Engineer: What is the target, and where does the binder sit?

Analyst: It is a DNA-(apurinic or apyrimidinic site) lyase from Planctomycetia, possibly just one domain. The site spans helices, strands and loops, mixing aromatic and charged side chains. Every structure and outcome here, including any effect on binding, is computed rather than measured.

Engineer: The target sequence is: MPEGHKTHFLARQHTDWFAGQSLKVTSPQGRFRGDARKVSGRVMDRCEAIGKHLFYHFENDRLIHVHLGRYGKYRMHSTPPPAPVGLVRMRWVGQTWSLDLNGPTTCRVIDRQTREEVIGKLGPDPLAEGSPARKKALVWETVRVSGKPIGALVLDQSVVAGVGNIFRAELFFELGLDPRTPGIELGKATFDSLWKSLVKMMRTGLKYGKIITVTAKEAGAPRATLEGRDRFRVYGKASCPRCDRSIETIEIAARKLYWCPGCQG

The starting nanobody, numbered sequentially rather than by an antibody scheme, is: EVQLVESGGGVVQPGGSLRLSCVASRIPVRFNNMAWYRQTPGNQRDWLATILFGGDTEYADSVKGRFTVSRDNAKNTVYLQMNSLRPEDTALYYCRDTFFDYWGQGTLVTVSS

The predicted pose of the binder on its target:
């Protein structure tokens, strides 16, 4: 599941591997072919992540805008790359490394104005540059007046960018917070705890390149070795690790939310 | 195709040192999560050390302070420096790319008492 930790991880990785290089950009499946021609042969300056969006800045003031969605996947190859595997939307060939993208929700060339329009619809990204205090304040001002449940608000990319279903479930479990609590009823002390935990979780996810919410002590193993559901406390689990009651699901903002009614209700 | 090739294994006396190398072909080690494991006959592979894409390192308690993982991006190589070796460090040592999930073939280290 690509959430904001993943996009920031990829942005750093792809900037390091490709910045300053002229890239040959193609679309083996064909759907990106017209847009690929707008940037092929140009230097890619950097990749940035904002929320769940990736923006690849090219020297001619054009950007490749990617949103991986649920199924988007990159594959790396040494140059020259092998024959494409599956429906490769975007292939680019650099000096040493080549990259294939399969199955993105969005893959297009845009200008700076379009980037500003996309970003303008997003709330603060906890992992992006900018004042931590200002980001927190902007999110609080939205939460404190909202009648929507906090479980809907944290998933809303216009409120806070980069939080998806795994971070949402793990965050509320850590806090013992009922996800049905309206924002206006949350209170500042609870919001401060929520914000602190969210930023810490997202930073840890970026550090490891995957979401890990358990401690090494809780898991009985080093965090670097954890895989699959062993990384989580509540997401996808049958039993609550704190109280042994069944983990249940509720639907909030059209997404299944794993929670423990005993700990959080 | 993708290969991780370990080398530098051999026979060493207790208290000695060895440096293992893992040369990667067709994937970068730079900004990638790379790990070392070892295996004794009849046992599961044991995790030893990881170097995360950002450069941070983590170690199993059994090797902390004695082993150091590092990488040389120019050579596309990951290293495991093993100091103060003990007979229980005798094993087949594997390099792993945990992000793309490739494994090497292993290099044998024997610490004779």
């Amino acid at each position: 599941m690509p959430e904001g930790h993943k996009t920031h991880f990829l942005a750093r990785q792809h900037t390091d591997w490709f910045a300053g290089q002229s890239l040959k950009v193609t679309s083996p499946q064909g759907r990106f072919r017209g847009d690929a021609r707008k940037v092929s042969g140009r230097v890619m300056d950097r990749c940035e992540a904002i929320g769940k969006h990736l923006f690849y800045h090219f020297e001619n003031d054009r950007l490749i805008h990617v949103h991986l969605g649920r199924y988007g996947k990159y594959r790396m190859h040494s140059t020259p790359p092998p024959a494409p595997v599956g429906l490769v939307r975007m292939r680019w060939v650099g000096q040493t490394w080549s990259l294939d993208l399969n199955g993105p929700t969005t893959c297009r060339v845009i200008d700076r104005q379009t980037r500003e329009e996309v970003i303008g619809k997003l709330g603060p990204d906890p992992l992006a540059e900018g004042s931590p205090a200002r980001k927190k304040a902007l999110v609080w001002e939205t939460v404190r007046v909202s009648g929507k449940p906090i479980g809907a608000l944290v998933l809303d990319q216009s409120v806070v960018a980069g939080v998806g279903n795994i971070f949402r479930a793990e965050l509320f479990f850590e806090l013992g917070l009922d996800p049905r609590t309206p924002g206006i009823e949350l209170g500042k002390a609870t919001f401060d705890s929520l914000w602190k935990s969210l930023v810490k979780m997202m930073r840890t996810g970026l550090k490891y390149g995957k979401i890990i919410t358990v401690t090494a002590k809780e898991a009985g193993a080093p965090r670097a070795t954890l895989e699959g559901r062993d990384r989580f406390r509540v997401y996808g689990k049958a039993s609550c690790p704190r109280c042994d009651r069944s983990i249940e699901t509720i639907e909030i903002a059209a997404r299944k939310l794993y929670w423990c009614p005993g700990c959080q209700g | 195709e993708v290969q991780l090739v370990e080398s530098g294994g051999g026979v060493v006396q207790p208290g000695g040192s060895l440096r293992l190398s893992c040369v990667a072909s067709r994937i970068p080690v730079r900004f990638n999560n790379m790990a070392w494991y070892r295996q004794t006959p009849g046992n599961q592979r044991d995790w030893l050390a990881t170097i995360l894409f950002g450069g941070d390192t983590e170690y199993a308690d059994s090797v902390k302070g004695r082993f150091t993982v590092s990488r040389d991006n120019a050579k596309n190589t990951v290293y495991l420096q093993m100091n103060s070796l003990r007979p229980e460090d005798t094993a087949l040592y594997y390099c792993r790319d945990t992000f793309f999930d490739y494994w090497g073939q292993g290099t044998l280290v024997t610490v004779s008492s």

What does L52I do in the binder's CDR2?

Analyst: It ranks worse than the starting baseline. Leucine rests against the target's K207 and Y208, while isoleucine yields no reliable pose. Branching nearer the backbone may spoil the fit.

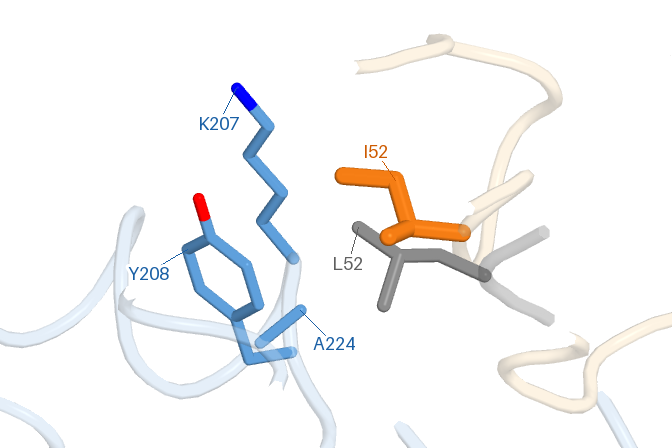
L52I beside target K207, Y208 and A224, with the old side chain gray, the new one orange and target residues blue. Here and below, any dashes link polar atoms that lie close in one sampled model; the description keeps to bonds found in a majority of the models.

Engineer: And L52V?

Analyst: This design also underperforms in silico, with no dependable placement. Valine branches like isoleucine and is shorter, so it may struggle to reach the target's K207 and Y208.

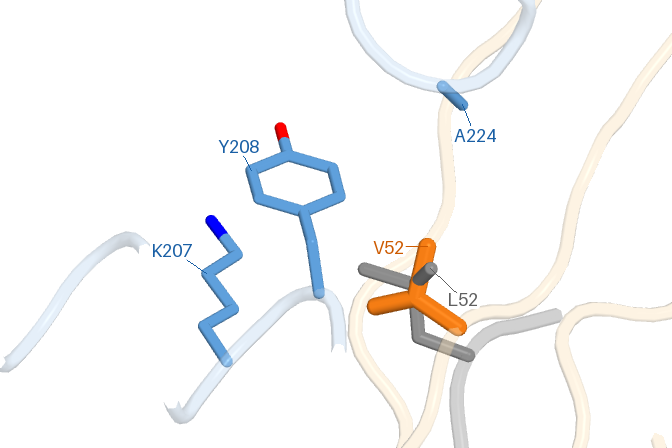
L52V beside target K207, Y208 and A224.

Engineer: What about F53V/D56N, in the same loop?

Analyst: The pair ranks worse. In the baseline, binder F53 touches the target's F9, L206 and K207, and binder D56 forms a salt bridge with that lysine. Removing both ring and charge leaves the pose uncertain, and neither edit can be blamed alone.

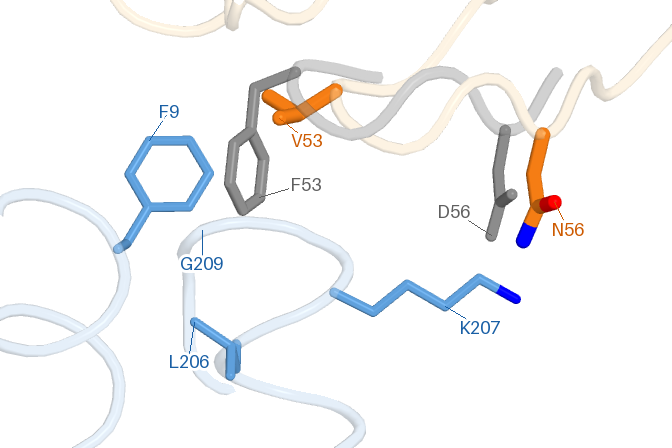
F53V/D56N near target F9, L206 and K207.

Engineer: How does F31N fare in CDR1?

Analyst: It ranks about level, so the baseline stays. Asparagine keeps the backbone hydrogen bond to target Q13 and adds a hydrogen bond to target D16, which phenylalanine only touches. Gains and losses elsewhere may cancel: binder N32 bonds to Q13, for instance, but binder F53 leaves target L206 and K207.

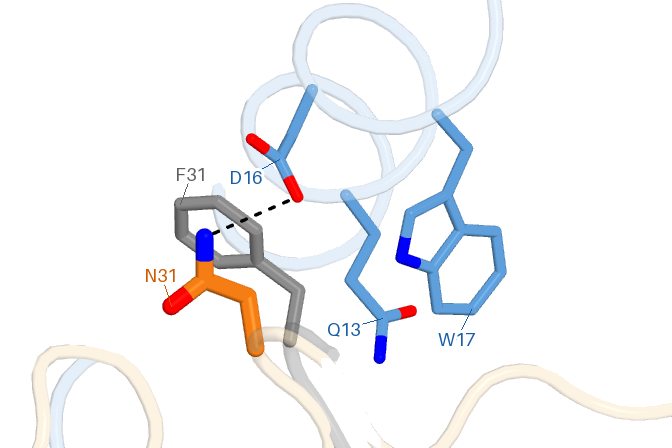
F31N beside target Q13, D16 and W17.

Engineer: And E58S in CDR2?

Analyst: It underperforms in silico. Glutamate lies against target Y208 and hydrogen-bonds to both it and the backbone of target A224. Serine gives no trustworthy pose, plausibly because it is too short to link them.

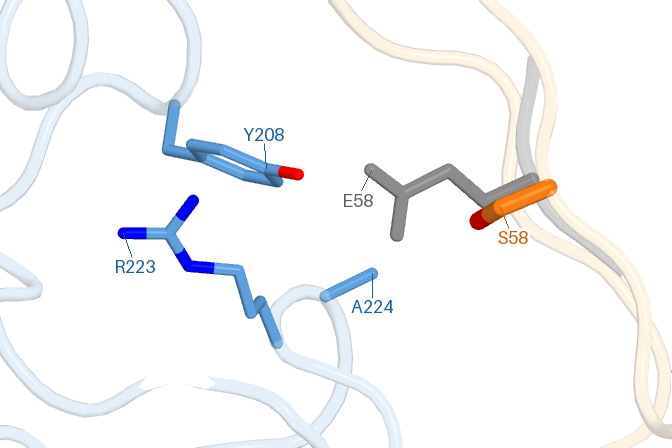
E58S near target Y208, R223 and A224.

Engineer: What happens with L52S?

Analyst: The design ranks far worse, and its placement is unresolved. A small polar group presumably cannot cover the target's Y208 ring and K207 stalk as leucine does. Together with the isoleucine and valine results, this suggests that both greasiness and shape matter.

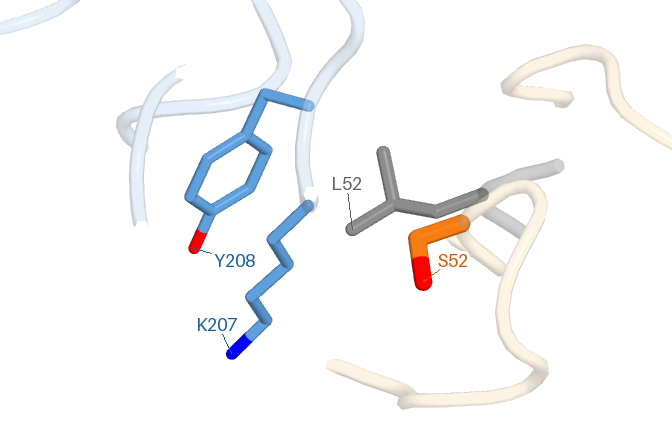
L52S beside target K207 and Y208.

Engineer: And F31H?

Analyst: Histidine ranks worse, with no reliable pose. Phenylalanine's contacts with target Q13 and D16 do not explain why, since polar asparagine is tolerated here.

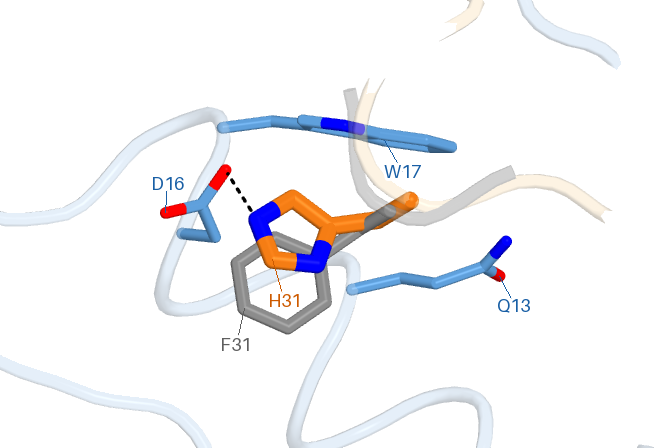
F31H beside target Q13, D16 and W17.

Engineer: What does P28V do in CDR1?

Analyst: The baseline outperforms it in silico. Proline nestles among the target's W17, M76 and W97, whereas the valine design cannot be placed with confidence. Proline's ring may both fit this hydrophobic patch and hold the loop in shape.

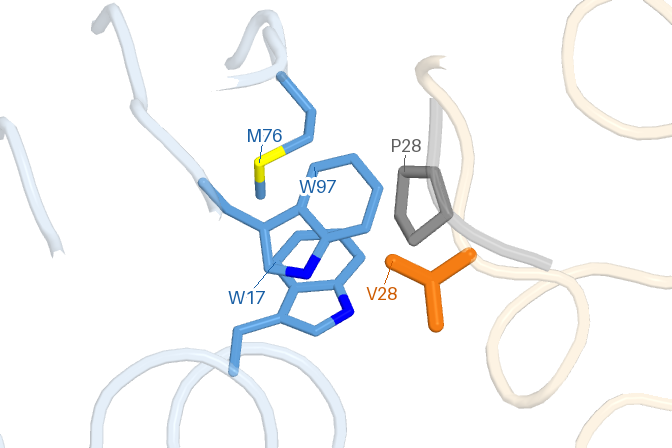
P28V among target W17, M76 and W97.

Engineer: How about F53T?

Analyst: That ranks worse, and the pose is doubtful. Threonine is small and partly polar, so it probably cannot replace the ring against the target's F9, L206 and K207.

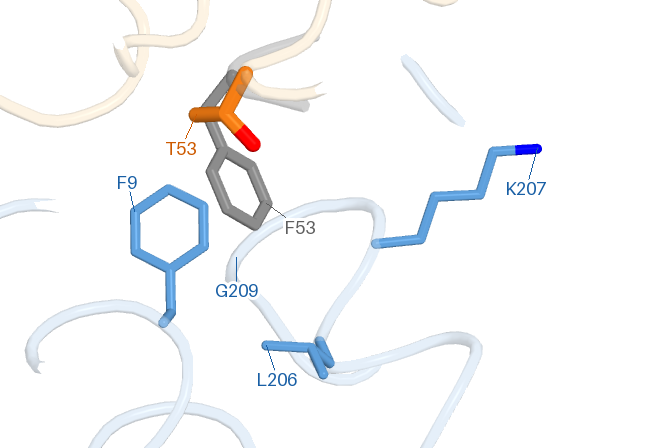
F53T near target F9, L206 and K207.

Engineer: And F53W?

Analyst: It ranks far better and becomes the baseline. Tryptophan keeps contact with target F9 and L206 and reaches target R12. It no longer leans against target K207, but hydrogen-bonds to the backbone of L206 and K207. The likely advantage is a broader ring carrying an NH donor that phenylalanine lacks.

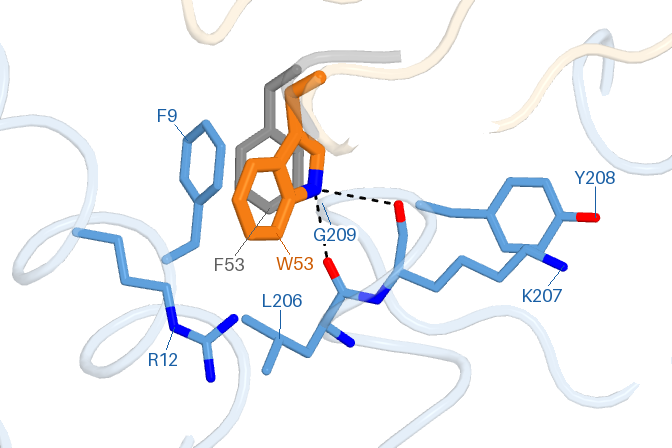
F53W among target F9, R12, L206 and K207.

Engineer: What does T98E do in CDR3?

Analyst: It outperforms the baseline in silico and is carried forward with F53W. Threonine has no lasting contact with the target, while the longer, negatively charged glutamate forms a salt bridge with target K210. That pairing probably explains the gain.

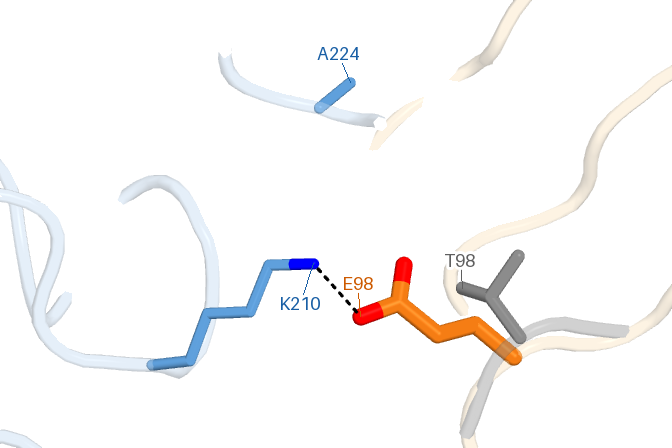
T98E near target K210 and A224.

Engineer: And E98Q/F99L?

Analyst: Together they rank worse, so the baseline holds. Neutral glutamine trades the salt bridge with target K210 for a hydrogen bond to the backbone of target A224. Leucine touches target W17, where phenylalanine meets target F9. Losing either the charge pair or the aromatic contact could be responsible.

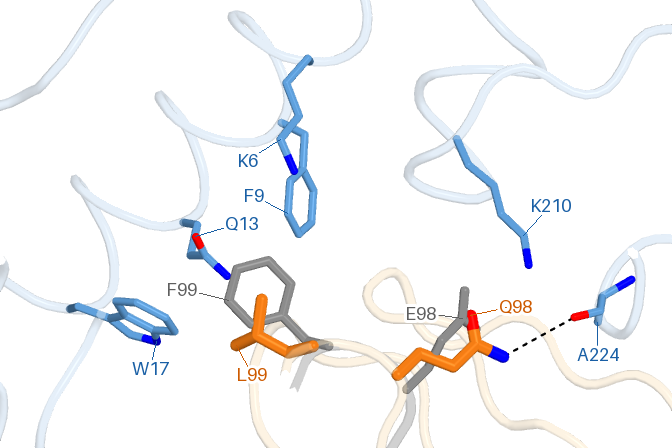
E98Q/F99L near target F9, W17, K210 and A224.

Engineer: What about R26K/F100Y, in CDR1 and CDR3?

Analyst: This design ranks better, and both edits join the baseline. Lysine still touches target S78 but lacks arginine's hydrogen bond, and tyrosine keeps phenylalanine's contact with target M76. Binder I27 now reaches M76 too, while binder F31 gains target F9 and loses its backbone bond to target Q13. The surrounding contacts may fit better overall, but neither edit earns the credit alone.

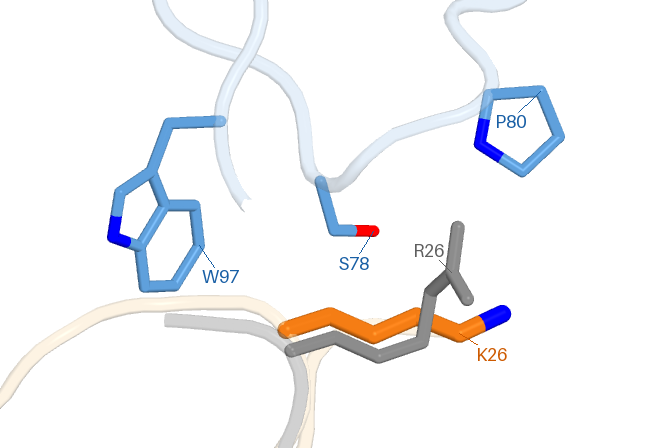
R26K near target S78, P80 and W97.

Engineer: How does K26S/V29I fare in CDR1?

Analyst: It underperforms in silico. Serine only grazes the target's S78 and W97, where lysine rests against S78, and binder I27 loses target M76. Neither residue at binder position 29 holds a steady target contact. The shorter side chain at 26 is a plausible cause, though an indirect effect of I29 remains possible.

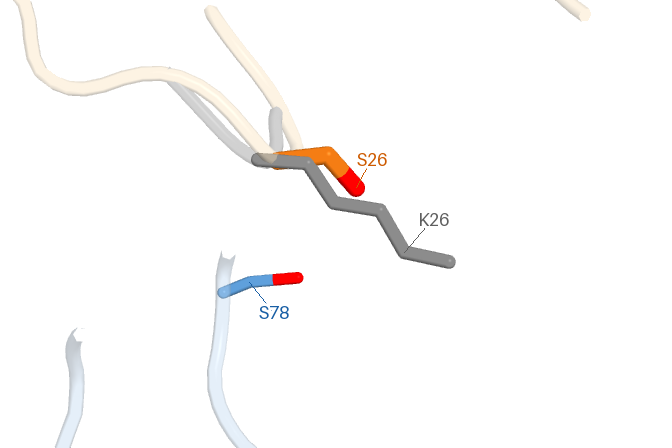
K26S beside target S78.

Engineer: What does F31N do on the current baseline?

Analyst: Again the ranking is essentially unchanged, and F31 stays. Here phenylalanine touches the target's F9, R12, Q13 and D16. Asparagine gives up the first two but hydrogen-bonds to D16 and, through its backbone, to Q13. Binder I27 and R30 gain contacts with target W17, while binder K26 leaves target S78. Polar bonding seems to offset the lost packing.

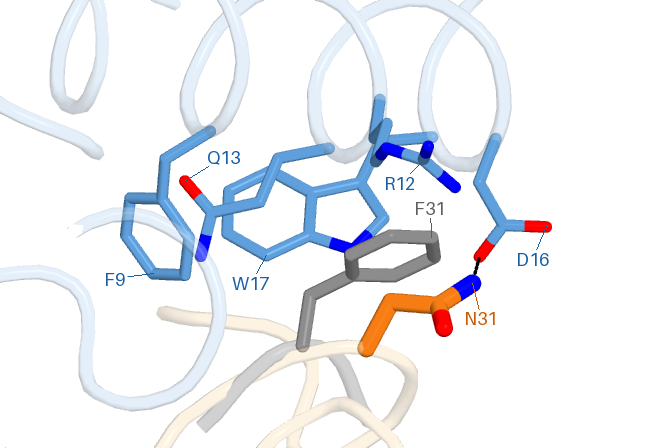
F31N among target F9, R12, Q13, D16 and W17.

Engineer: And F31I/W53G?

Analyst: The combination ranks worse. Isoleucine keeps the target's R12, Q13 and D16 but loses F9. Glycine holds none of tryptophan's packing or hydrogen bonds, and the salt bridge from binder E98 to target K210 disappears. Losing tryptophan is the likelier cause, although the edits are not separated.

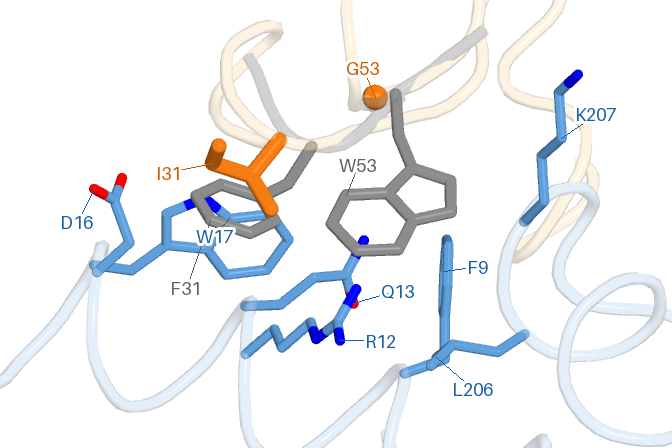
F31I/W53G near target F9, R12, Q13, D16, L206 and K207.

Engineer: Which design is best overall?

Analyst: The one carrying R26K/F53W/T98E/F100Y, which ranks far better than the start and has a confidently predicted interface.

Its sequence is: EVQLVESGGGVVQPGGSLRLSCVASKIPVRFNNMAWYRQTPGNQRDWLATILWGGDTEYADSVKGRFTVSRDNAKNTVYLQMNSLRPEDTALYYCRDEFYDYWGQGTLVTVSS

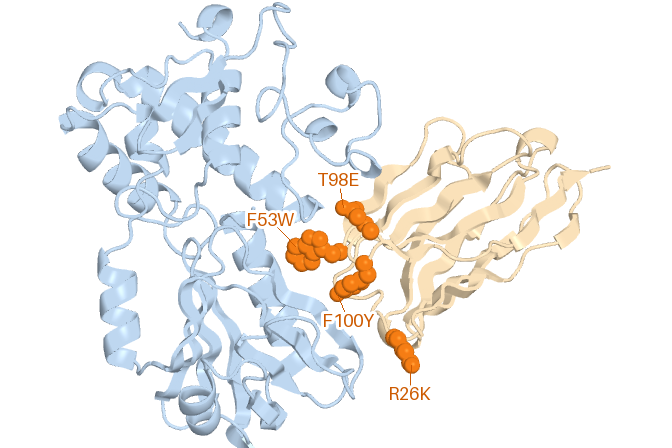
The final complex, with the target pale blue, the binder pale orange and side chains that differ from the start as orange spheres.

Engineer: What does this target want from a binder?

Analyst: The predictions favor a closely fitted CDR2. That means tryptophan at 53 against the target's F9, R12 and L206, leucine at 52 against its K207 and Y208, and glutamate at 58 linking its Y208 and A224. They also favor proline at 28 beside the target's tryptophans, and an acid at 98 facing its K210.

The modelled interface keeps salt bridges from binder R30, D56 and R96 to target D16, K207 and E227 respectively, plus binder F99 against target F9, though none is tested alone. Binder K26 and Y100 are supported as a pair, and position 31 accepts phenylalanine or asparagine.

The predictions argue against early-branching or small polar residues at 52, small side chains at 53, serine at 58, valine at 28 and histidine at 31.